# Substitutions in a nanobody designed against receptor-type tyrosine-protein phosphatase beta

The target was a fibronectin type-III domain of human receptor-type tyrosine-protein phosphatase beta.

Target sequence: PLAVLQLRVKHANETSLSIMWQTPVAEWEKYIISLADRDLLLIHKSLSKDAKEFTFTDLVPGRKYMATVTSISGDLKNSSSVKGRT

Starting nanobody sequence: QVQLQESGGGLVQAGGSLRLSCAASGGTFDIEAMAWFRQAPGKAREFAAGINLDGSYIDYEDSVKGRFTISRDNAKNTMYLQMNSLKPEDTAVYYCAASDEWYRYRFRREKQYDYWGKGTQVTVSS

Predicted complex (target, then binder):
């Protein structure tokens, strides 16, 4: 599958970070979204193929995070990432 | 909608063992996090053990570490808690909890989990 398009931060506040994207141009089955602080994985969640945004909550204020959206088709995957700060 | 069913509770002598099971059914998403909470008589419900989807993150409350082992079988959508060397202090109602999201920093908190079982009684006699 191809990665999502135009992955970007929608908005952020002290404890939350919202991201949004456009669907890939090729077939995919679902997304996995994740959030990391450097190399430390913090949040992991599967989303339906219909999702176009997600809001991470309960975050530490003033921190930089890397949000990743992974498109899944069977055993194949592709990812796009964006940095955000609370 | 995810439904959780606990089994395996009962009465056991101190030093004995029990194995709890929690079967999950329903839902349209992967169950990213599962946990056991317990509530002793007259006390607040507390985290006992938890495990993420692929087992790469497992956490135990200090008082059960080394005695309890959490595992899950994703083909059966079932989580297990092997409880060894049981003490009277382990007497509690044990609740299965689950979420379609795993979050490291709130893994021990009730708010992490959206789905809860009805609980199974474990009684450890001296």
């Amino acid at each position: 599958p191809l990665a999502v398009l135009q992955l970007r931060v929608k908005h952020a506040n002290e404890t939350s970070l919202s991201i949004m994207w456009q669907t890939p141009v090729a077939e995919w089955e679902k997304y996995i979204i994740s959030l990391a602080d450097r190399d430390l994985l913090l949040i992991h969640k599967s989303l339906s193929k219909d999702a176009k945004e997600f809001t991470f909550t309960d975050l530490v204020p003033g921190r930089k995070y890397m949000a990743t959206v992974t498109s899944i088709s069977g055993d194949l995957k592709n990812s796009s990432s964006v940095k955000g700060r609370t | 909608q995810v439904q959780l069913q606990e089994s395996g509770g009962g009465l056991v002598q101190a030093g004995g063992s029990l194995r709890l099971s929690c079967a999950a059914s329903g839902g349209t998403f992967d169950i990213e996090a599962m946990a056991w909470f317990r509530q002793a008589p007259g006390k607040a419900r507390e985290f006992a053990a938890g495990i993420n989807l692929d087992g790469s993150y497992i956490d135990y409350e200090d008082s059960v570490k080394g005695r309890f082992t959490i595992s899950r079988d994703n083909a059966k959508n079932t989580m297990y808690l092997q409880m060894n060397s049981l003490k009277p202090e382990d007497t509690a109602v044990y609740y299965c909890a689950a979420s379609d999201e795993w979050y490291r920093y709130r893994f021990r908190r009730e708010k992490q989990y959206d789905y809860w079982g009805k609980g199974t009684q474990v009684t450890v006699s001296s």

The site centred on a target strand running from hydrophobic L40, L41, L42 and I43 into polar H44, K45 and S46, with K30, S48, F54 and D58 nearby. The binder's CDR3 lay along this strand, and CDR1 met its polar end. Nanobody numbering is sequential. All structures and binding outcomes here came from computation, not from experiment.

Each variant was compared with its parent, the best design up to that point. Substitutions are always in the binder, and the residues they contact are the target's.

## CDR3 and the neighbouring loops

Variant 1 changed E to I at position 101, Y to N at 103 and Q to Y at 112. E101 had rested on I43 and K45, Y103 had touched L42, I43 and the D58 backbone, and Q112 had no steady contact. The model indicated that these substitutions likely enhanced binding, and the variant became the parent. I101 also reached F54, N103 kept only I43, and Y112 stayed free. Isoleucine plausibly suited the nonpolar I43 and F54, though its effect was not isolated.

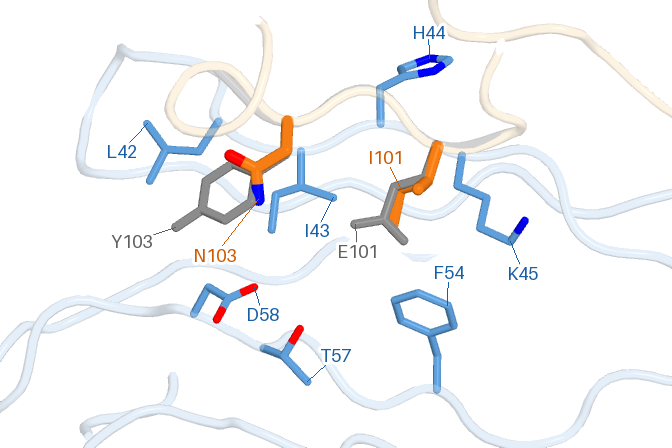
E101I and Y103N near target I43, K45, F54 and D58, with old side chains gray, new ones orange and target residues blue. Each close-up shows one of several predicted models, with close polar atoms joined by dashes; the description keeps to bonds found in a majority of the models.

Variant 2 changed L to W at position 53, R to H at 106 and F to L at 107. Only R106 had a steady contact, including a salt bridge to D58. The interface was predicted to bind better, and all three were carried forward. W53 met L41 and H44, H106 touched D58 without the salt bridge, and L107 stayed free. The large ring probably added useful surface from CDR2.

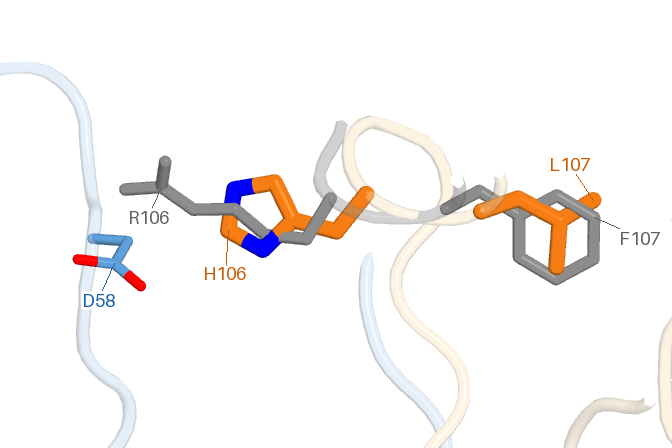
R106H and F107L with target D58.

Variant 3 changed E to D at position 32, W to L at 53 and W to Y at 102. E32 had hydrogen-bonded to H44 and S46, W53 had covered L41 and H44, and W102 had spanned L41 through H44. The model judged this binder far less able to bind. L53 only grazed the target, Y102 lost L41 and L42, and D32 lost a hydrogen bond to S46. Shrinking both tryptophans probably uncovered the hydrophobic stretch.

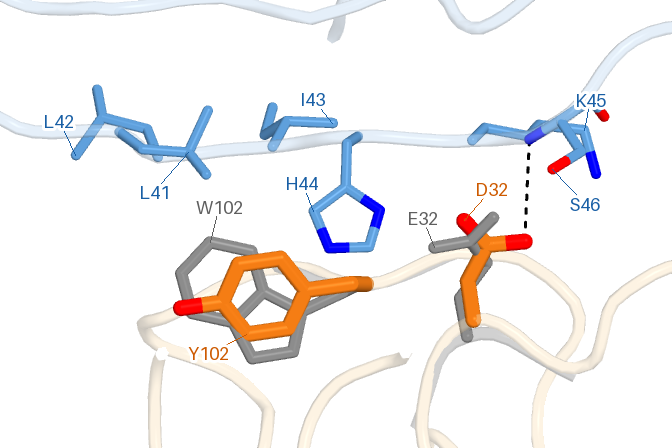
W102Y and E32D along target L41 to S46.

Variant 4 changed F to R at position 29, I to L at 101 and W to V at 102. F29 had brushed S46, I101 had lain against I43 and K45, and W102 had covered the strand's middle. The model expected binding to fall steeply and could not place the binder reliably. Valine's small size was a plausible cause, but the three effects could not be separated.

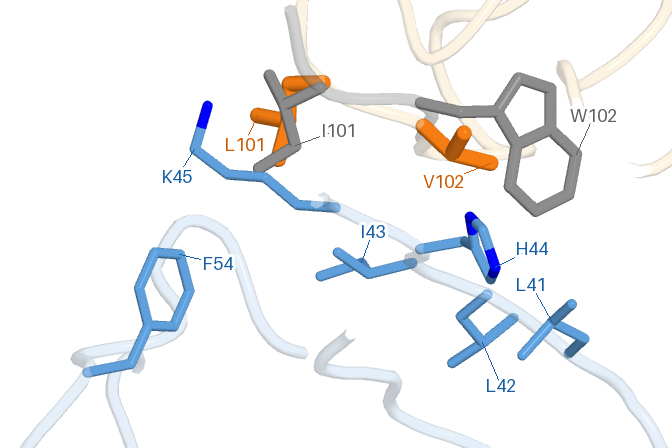
W102V and I101L near target L41 to K45 and F54.

Variant 5 changed N to G at position 103, R to E at 104 and Y to R at 105. N103 had touched I43 and Y105 had touched L42, while R104 lay over L40 and L42 and hydrogen-bonded to the strand's backbone. Predicted binding was much looser than the parent's, with no dependable docking. Reversing the charge at 104 and adding glycine's flexibility may have unsettled the loop.

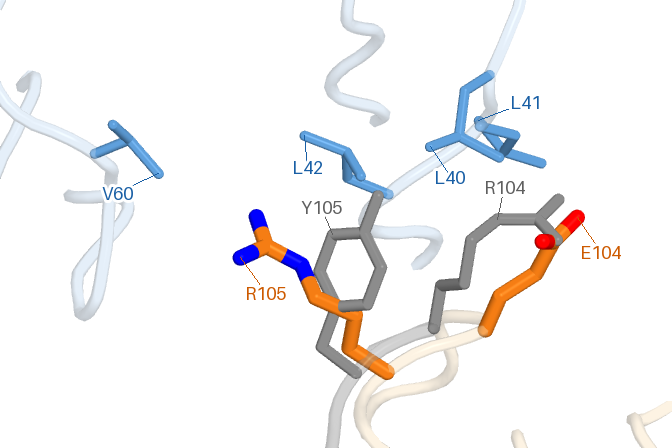
R104E and Y105R near target L40, L41 and L42.

Variant 6 changed D to E at position 30, R to W at 104 and Y to F at 105. D30 had skimmed S46, R104 had bonded to the L41 and L42 backbones, and Y105 had leaned on L42. According to the model, binding likely diminished greatly. E30 made no steady contact and F105 kept L42. W104 retained the leucine packing but lost the L41 hydrogen bond, and binder N103 and H106 also let go. Bulk apparently could not replace arginine's polar reach.

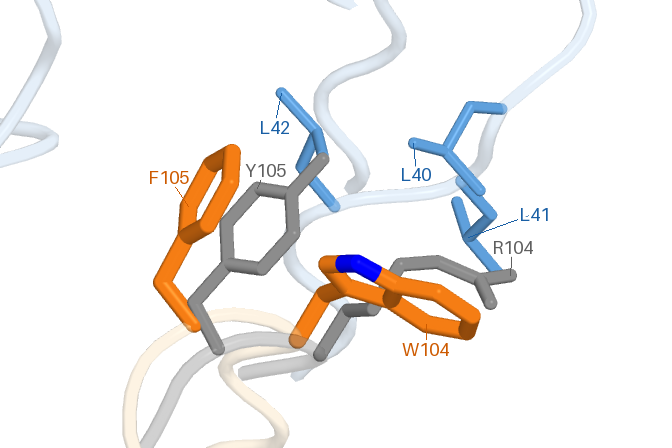
R104W and Y105F near target L40, L41 and L42.

## Around target H44 and K45

Variant 7 changed D to G at position 30, E to D at 32 and W to Y at 53. D30 had been marginal, E32 had engaged H44, K45 and S46, and W53 had met L41 and H44. The interface was computed to bind better, making this the new parent. G30 was free, D32 kept H44 and K45, and Y53 preserved the ring's contacts. Binder F29 gained K30 and S48, perhaps because smaller neighbours let CDR1 settle. D32's presence here suggested that variant 3 had suffered mainly from its other substitutions.

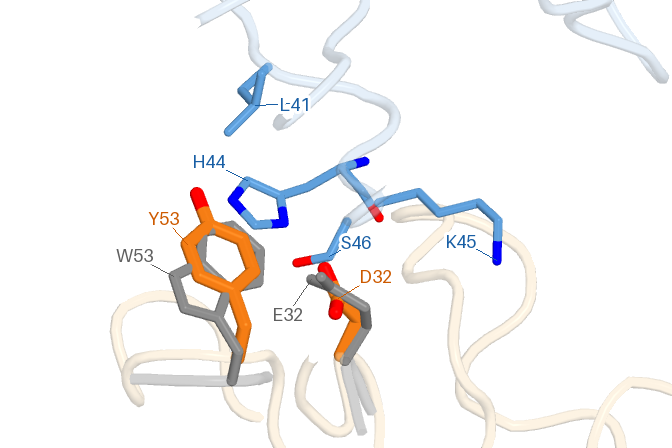
E32D and W53Y near target L41, H44, K45 and S46.

Variant 8 changed D to Y at position 32, D to L at 100 and W to T at 102. D32 had hydrogen-bonded to H44, D100 had formed a salt bridge with K45, and W102 had covered L41 and L42. The binder was predicted to be far less able to bind, and its placement was uncertain. Losing both acids beside K45, along with the large ring, probably removed too much.

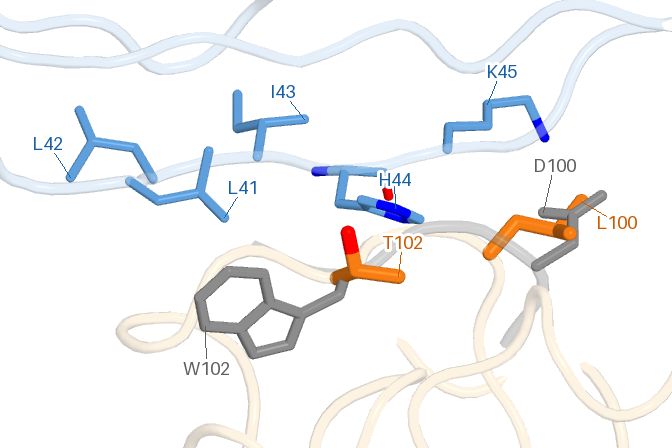
W102T and D100L, laid onto the parent's pose, near target L41 to K45.

Variant 9 changed Y to W at position 53, N to V at 103 and Y to F at 105. These had touched L41 and H44, I43, and L42, respectively. Expected binding fell sharply. W53 and V103 kept their partners, but F105 left L42 and binder H106 left D58. Since an earlier parent had carried W53, suspicion fell more on the CDR3 substitutions.

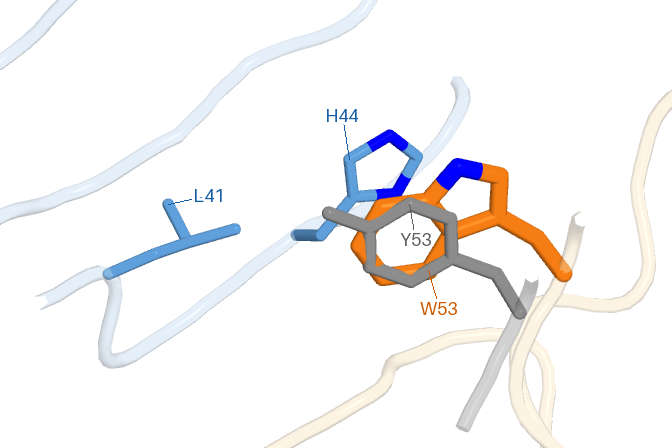
Y53W with target L41 and H44.

## The hydrophobic stretch and its flanks

Variant 10 changed I to W at position 101, W to L at 102 and N to M at 103. Together the old residues had covered L41, L42, I43 and K45. Modelled binding was far looser, and no trustworthy arrangement emerged. All three replacements were nonpolar, suggesting that shape mattered as well as hydrophobicity.

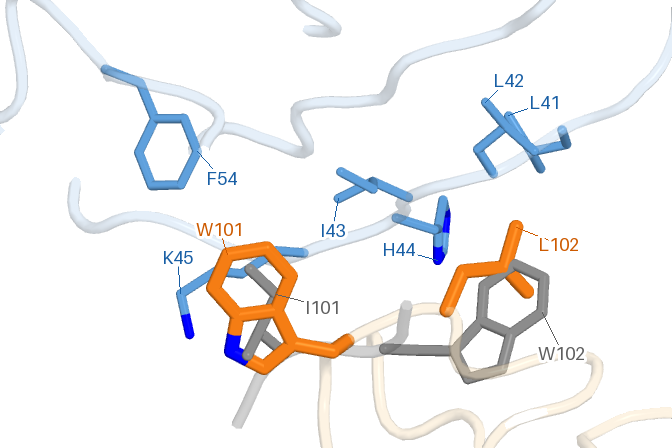
W102L and I101W near target L41 to K45 and F54.

Variant 11 changed N to R at position 103, Y to M at 105 and Y to R at 112. N103 had touched I43, Y105 had touched L42, and Y112 had grazed D58. The model pointed to greatly diminished binding. The binder shifted, neither arginine found a steady partner, and M105 only brushed D39. Binder W102 also lost L42, so the substitutions may have disturbed how CDR3 sat on the strand.

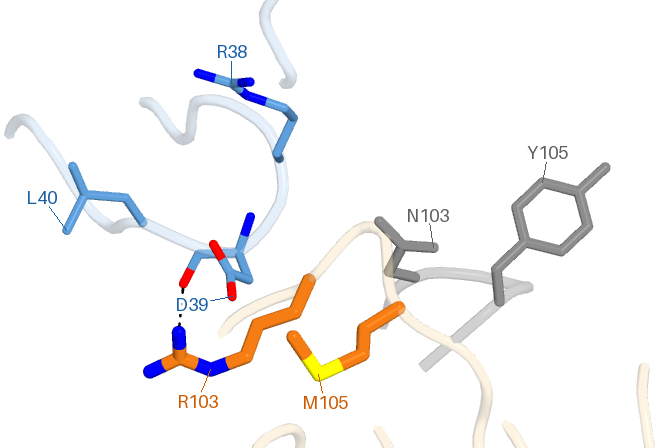
N103R and Y105M near target R38, D39 and L40, with the parent laid onto the new pose.

Variant 12 changed F to M at position 29, Y to G at 53 and Y to R at 112. F29 had rested on K30, S46 and S48, Y53 on L41 and H44, and Y112 lightly on D58. The interface was predicted to bind much worse. M29 kept only K30, and G53 scarcely reached H44. R112 gained a salt bridge to D58, which apparently could not offset the loss of two rings.

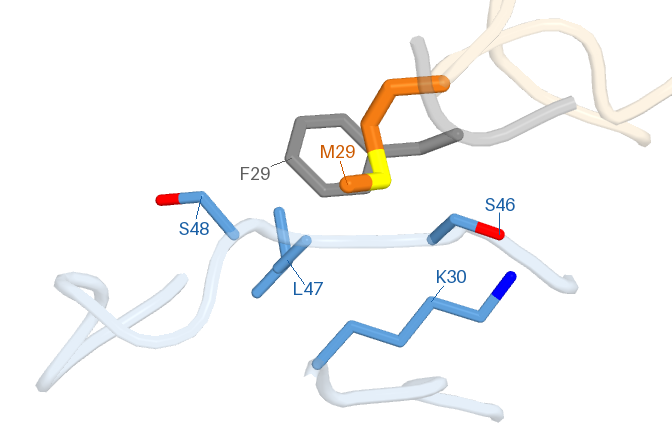
F29M near target K30, S46, L47 and S48.

Variant 13 changed Y to K at position 53, D to E at 100 and R to H at 104. Y53 had covered L41 and H44, D100 had held K45 by salt bridge and backbone hydrogen bond, and R104 had gripped L40 to L42. The model left this binder far less able to bind. K53 only skimmed S46, E100 kept just the salt bridge, and H104 lost the L41 hydrogen bond. Preserving the acid's charge was seemingly not enough against these losses.

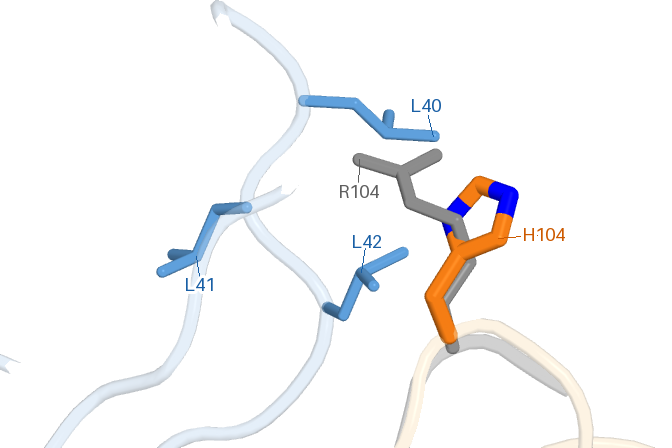
R104H with target L40, L41 and L42.

Variant 14 changed Y to F at position 53, D to N at 100 and I to K at 101. Y53 had met L41 and H44, D100 had paired with K45, and I101 had touched I43 and K45. Binding was expected to drop steeply. F53 kept its contacts, N100 traded the salt bridge for a hydrogen bond, and K101 lost I43. Removing an acid and adding a base beside K45 was probably unfavourable.

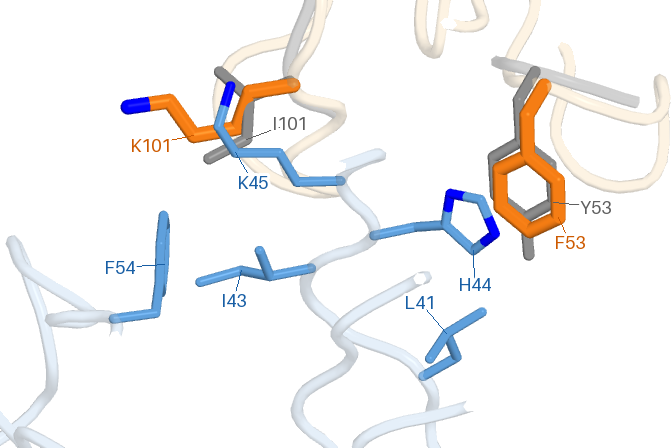
I101K and Y53F near target L41, I43, H44 and K45.

Variant 15 changed F to R at position 29, I to V at 101 and N to F at 103. F29 had lain against K30, S46 and S48, I101 against I43 and K45, and N103 against I43. Computed binding was much looser. R29 made only a backbone hydrogen bond with K30, V101 lost I43, and F103 kept it. Binder W102 also left L42, suggesting poorer packing in both loops.

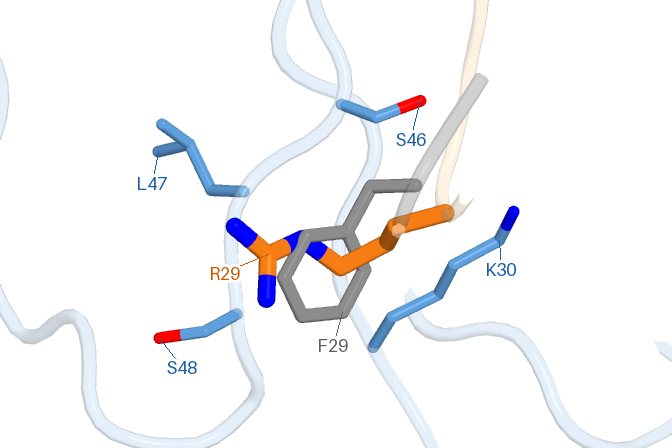
F29R near target K30, S46, L47 and S48.

## Target L41, H44 and the ends of the site

Variant 16 changed Y to K at position 53, W to Y at 102 and N to S at 103. Both rings had touched L41, W102 had also touched L42, and N103 had met I43. By the model's account, binding likely diminished severely, and the docking was unreliable. As in variant 3, reduced cover over L41 was a plausible reason.

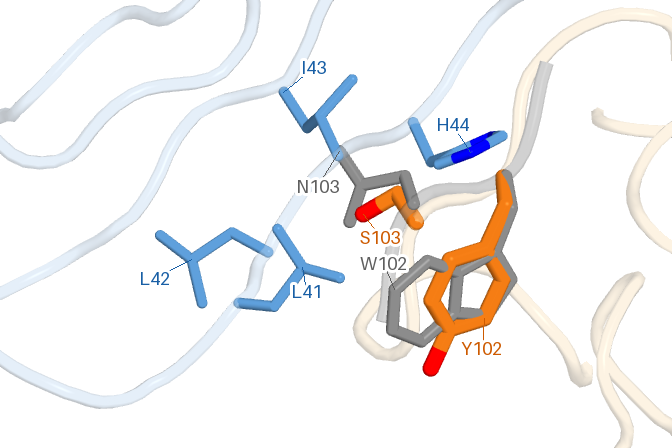
W102Y and N103S, laid onto the parent's pose, near target L41 to H44.

Variant 17 changed Y to H at position 53, D to V at 100 and R to H at 104. Y53 and R104 had both engaged L41, and D100 had paired with K45. The interface was modelled as binding far worse. H53 hydrogen-bonded to H44, but both histidines lost L41 and V100 lacked the salt bridge. The new hydrogen bond apparently did not compensate.

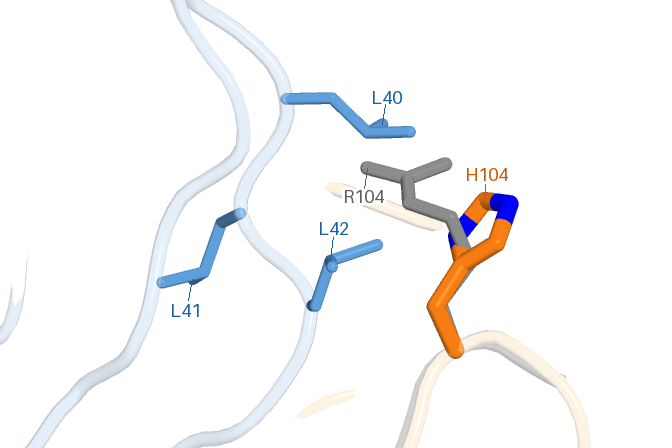
R104H beside target L40, L41 and L42.

Variant 18 changed D to N at position 32, N to M at 103 and H to K at 106. D32 had engaged H44 and K45, N103 had touched I43, and H106 had touched D58. The binder was predicted to be much less able to bind. N32 lost K45, M103 kept I43, and K106 formed a salt bridge with D58. Binder R104 lost L41 and Y105 lost L42, so the charge pair may have come at the strand's expense.

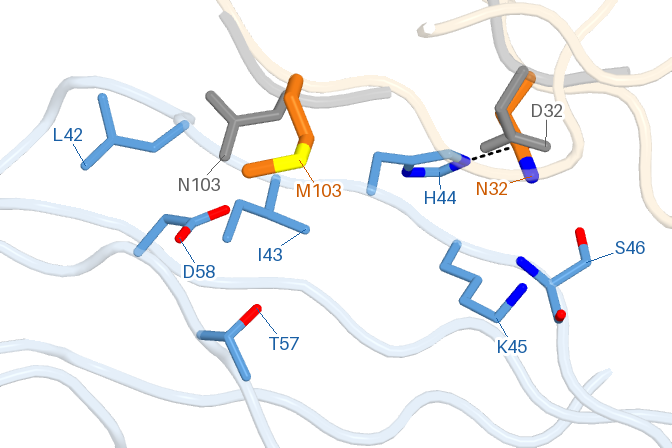
D32N and N103M near target I43, H44, K45 and D58.

Variant 19 changed F to Y at position 29, D to P at 32 and H to R at 106. F29 had rested on K30, S46 and S48, D32 on H44 and K45, and H106 on D58. The model expected a large fall in binding and gave no reliable complex. Proline could not make the side-chain hydrogen bond to H44 and may have distorted CDR1.

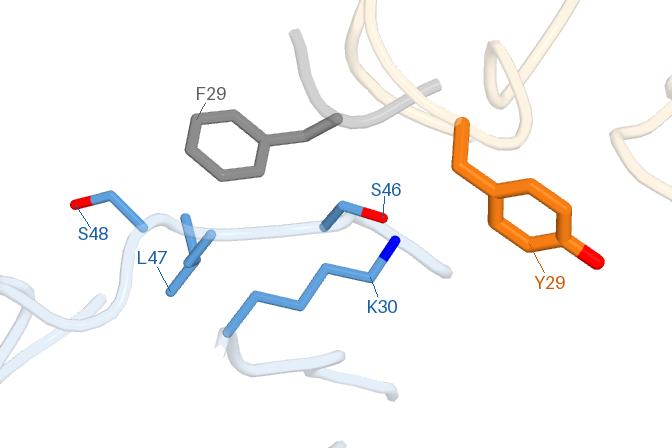
F29Y, laid onto the parent's pose, near target K30, S46, L47 and S48.

## The whole interface

The best design was variant 7, carrying D30G, E32D, L53Y, E101I, Y103N, R106H, F107L and Q112Y. It had a confidently modelled interface and was predicted to bind far better than the starting nanobody.

Final sequence: QVQLQESGGGLVQAGGSLRLSCAASGGTFGIDAMAWFRQAPGKAREFAAGINYDGSYIDYEDSVKGRFTISRDNAKNTMYLQMNSLKPEDTAVYYCAASDIWNRYHLRREKYYDYWGKGTQVTVSS

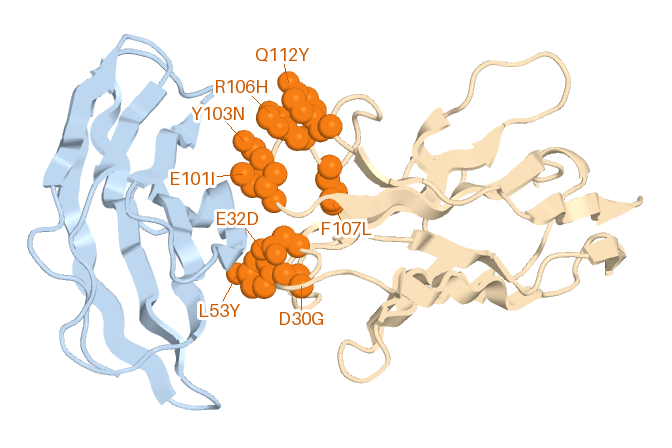
The final complex, with the target pale blue, the binder pale orange and side chains that differ from the start as orange spheres.

Because substitutions came in threes, preferences at single positions remained inferences. The predictions favoured a CDR3 paired with the target strand through backbone hydrogen bonds, from binder W102 to H44 and from R104 to L42. Over target L40 to I43 they favoured isoleucine at 101, tryptophan at 102, arginine at 104 and tyrosine at 105, with a compact asparagine at 103. They also favoured tyrosine or tryptophan at 53 against L41 and H44, acids at 32 and 100 beside H44 and K45, and phenylalanine at 29 against K30, S46 and S48.

The predictions weighed against shrinking W102, replacing R104, removing the acids or placing a base beside K45. Histidine at 106 sufficed for target D58, and new salt bridges to that residue did not rescue variants that had lost their hold on the strand.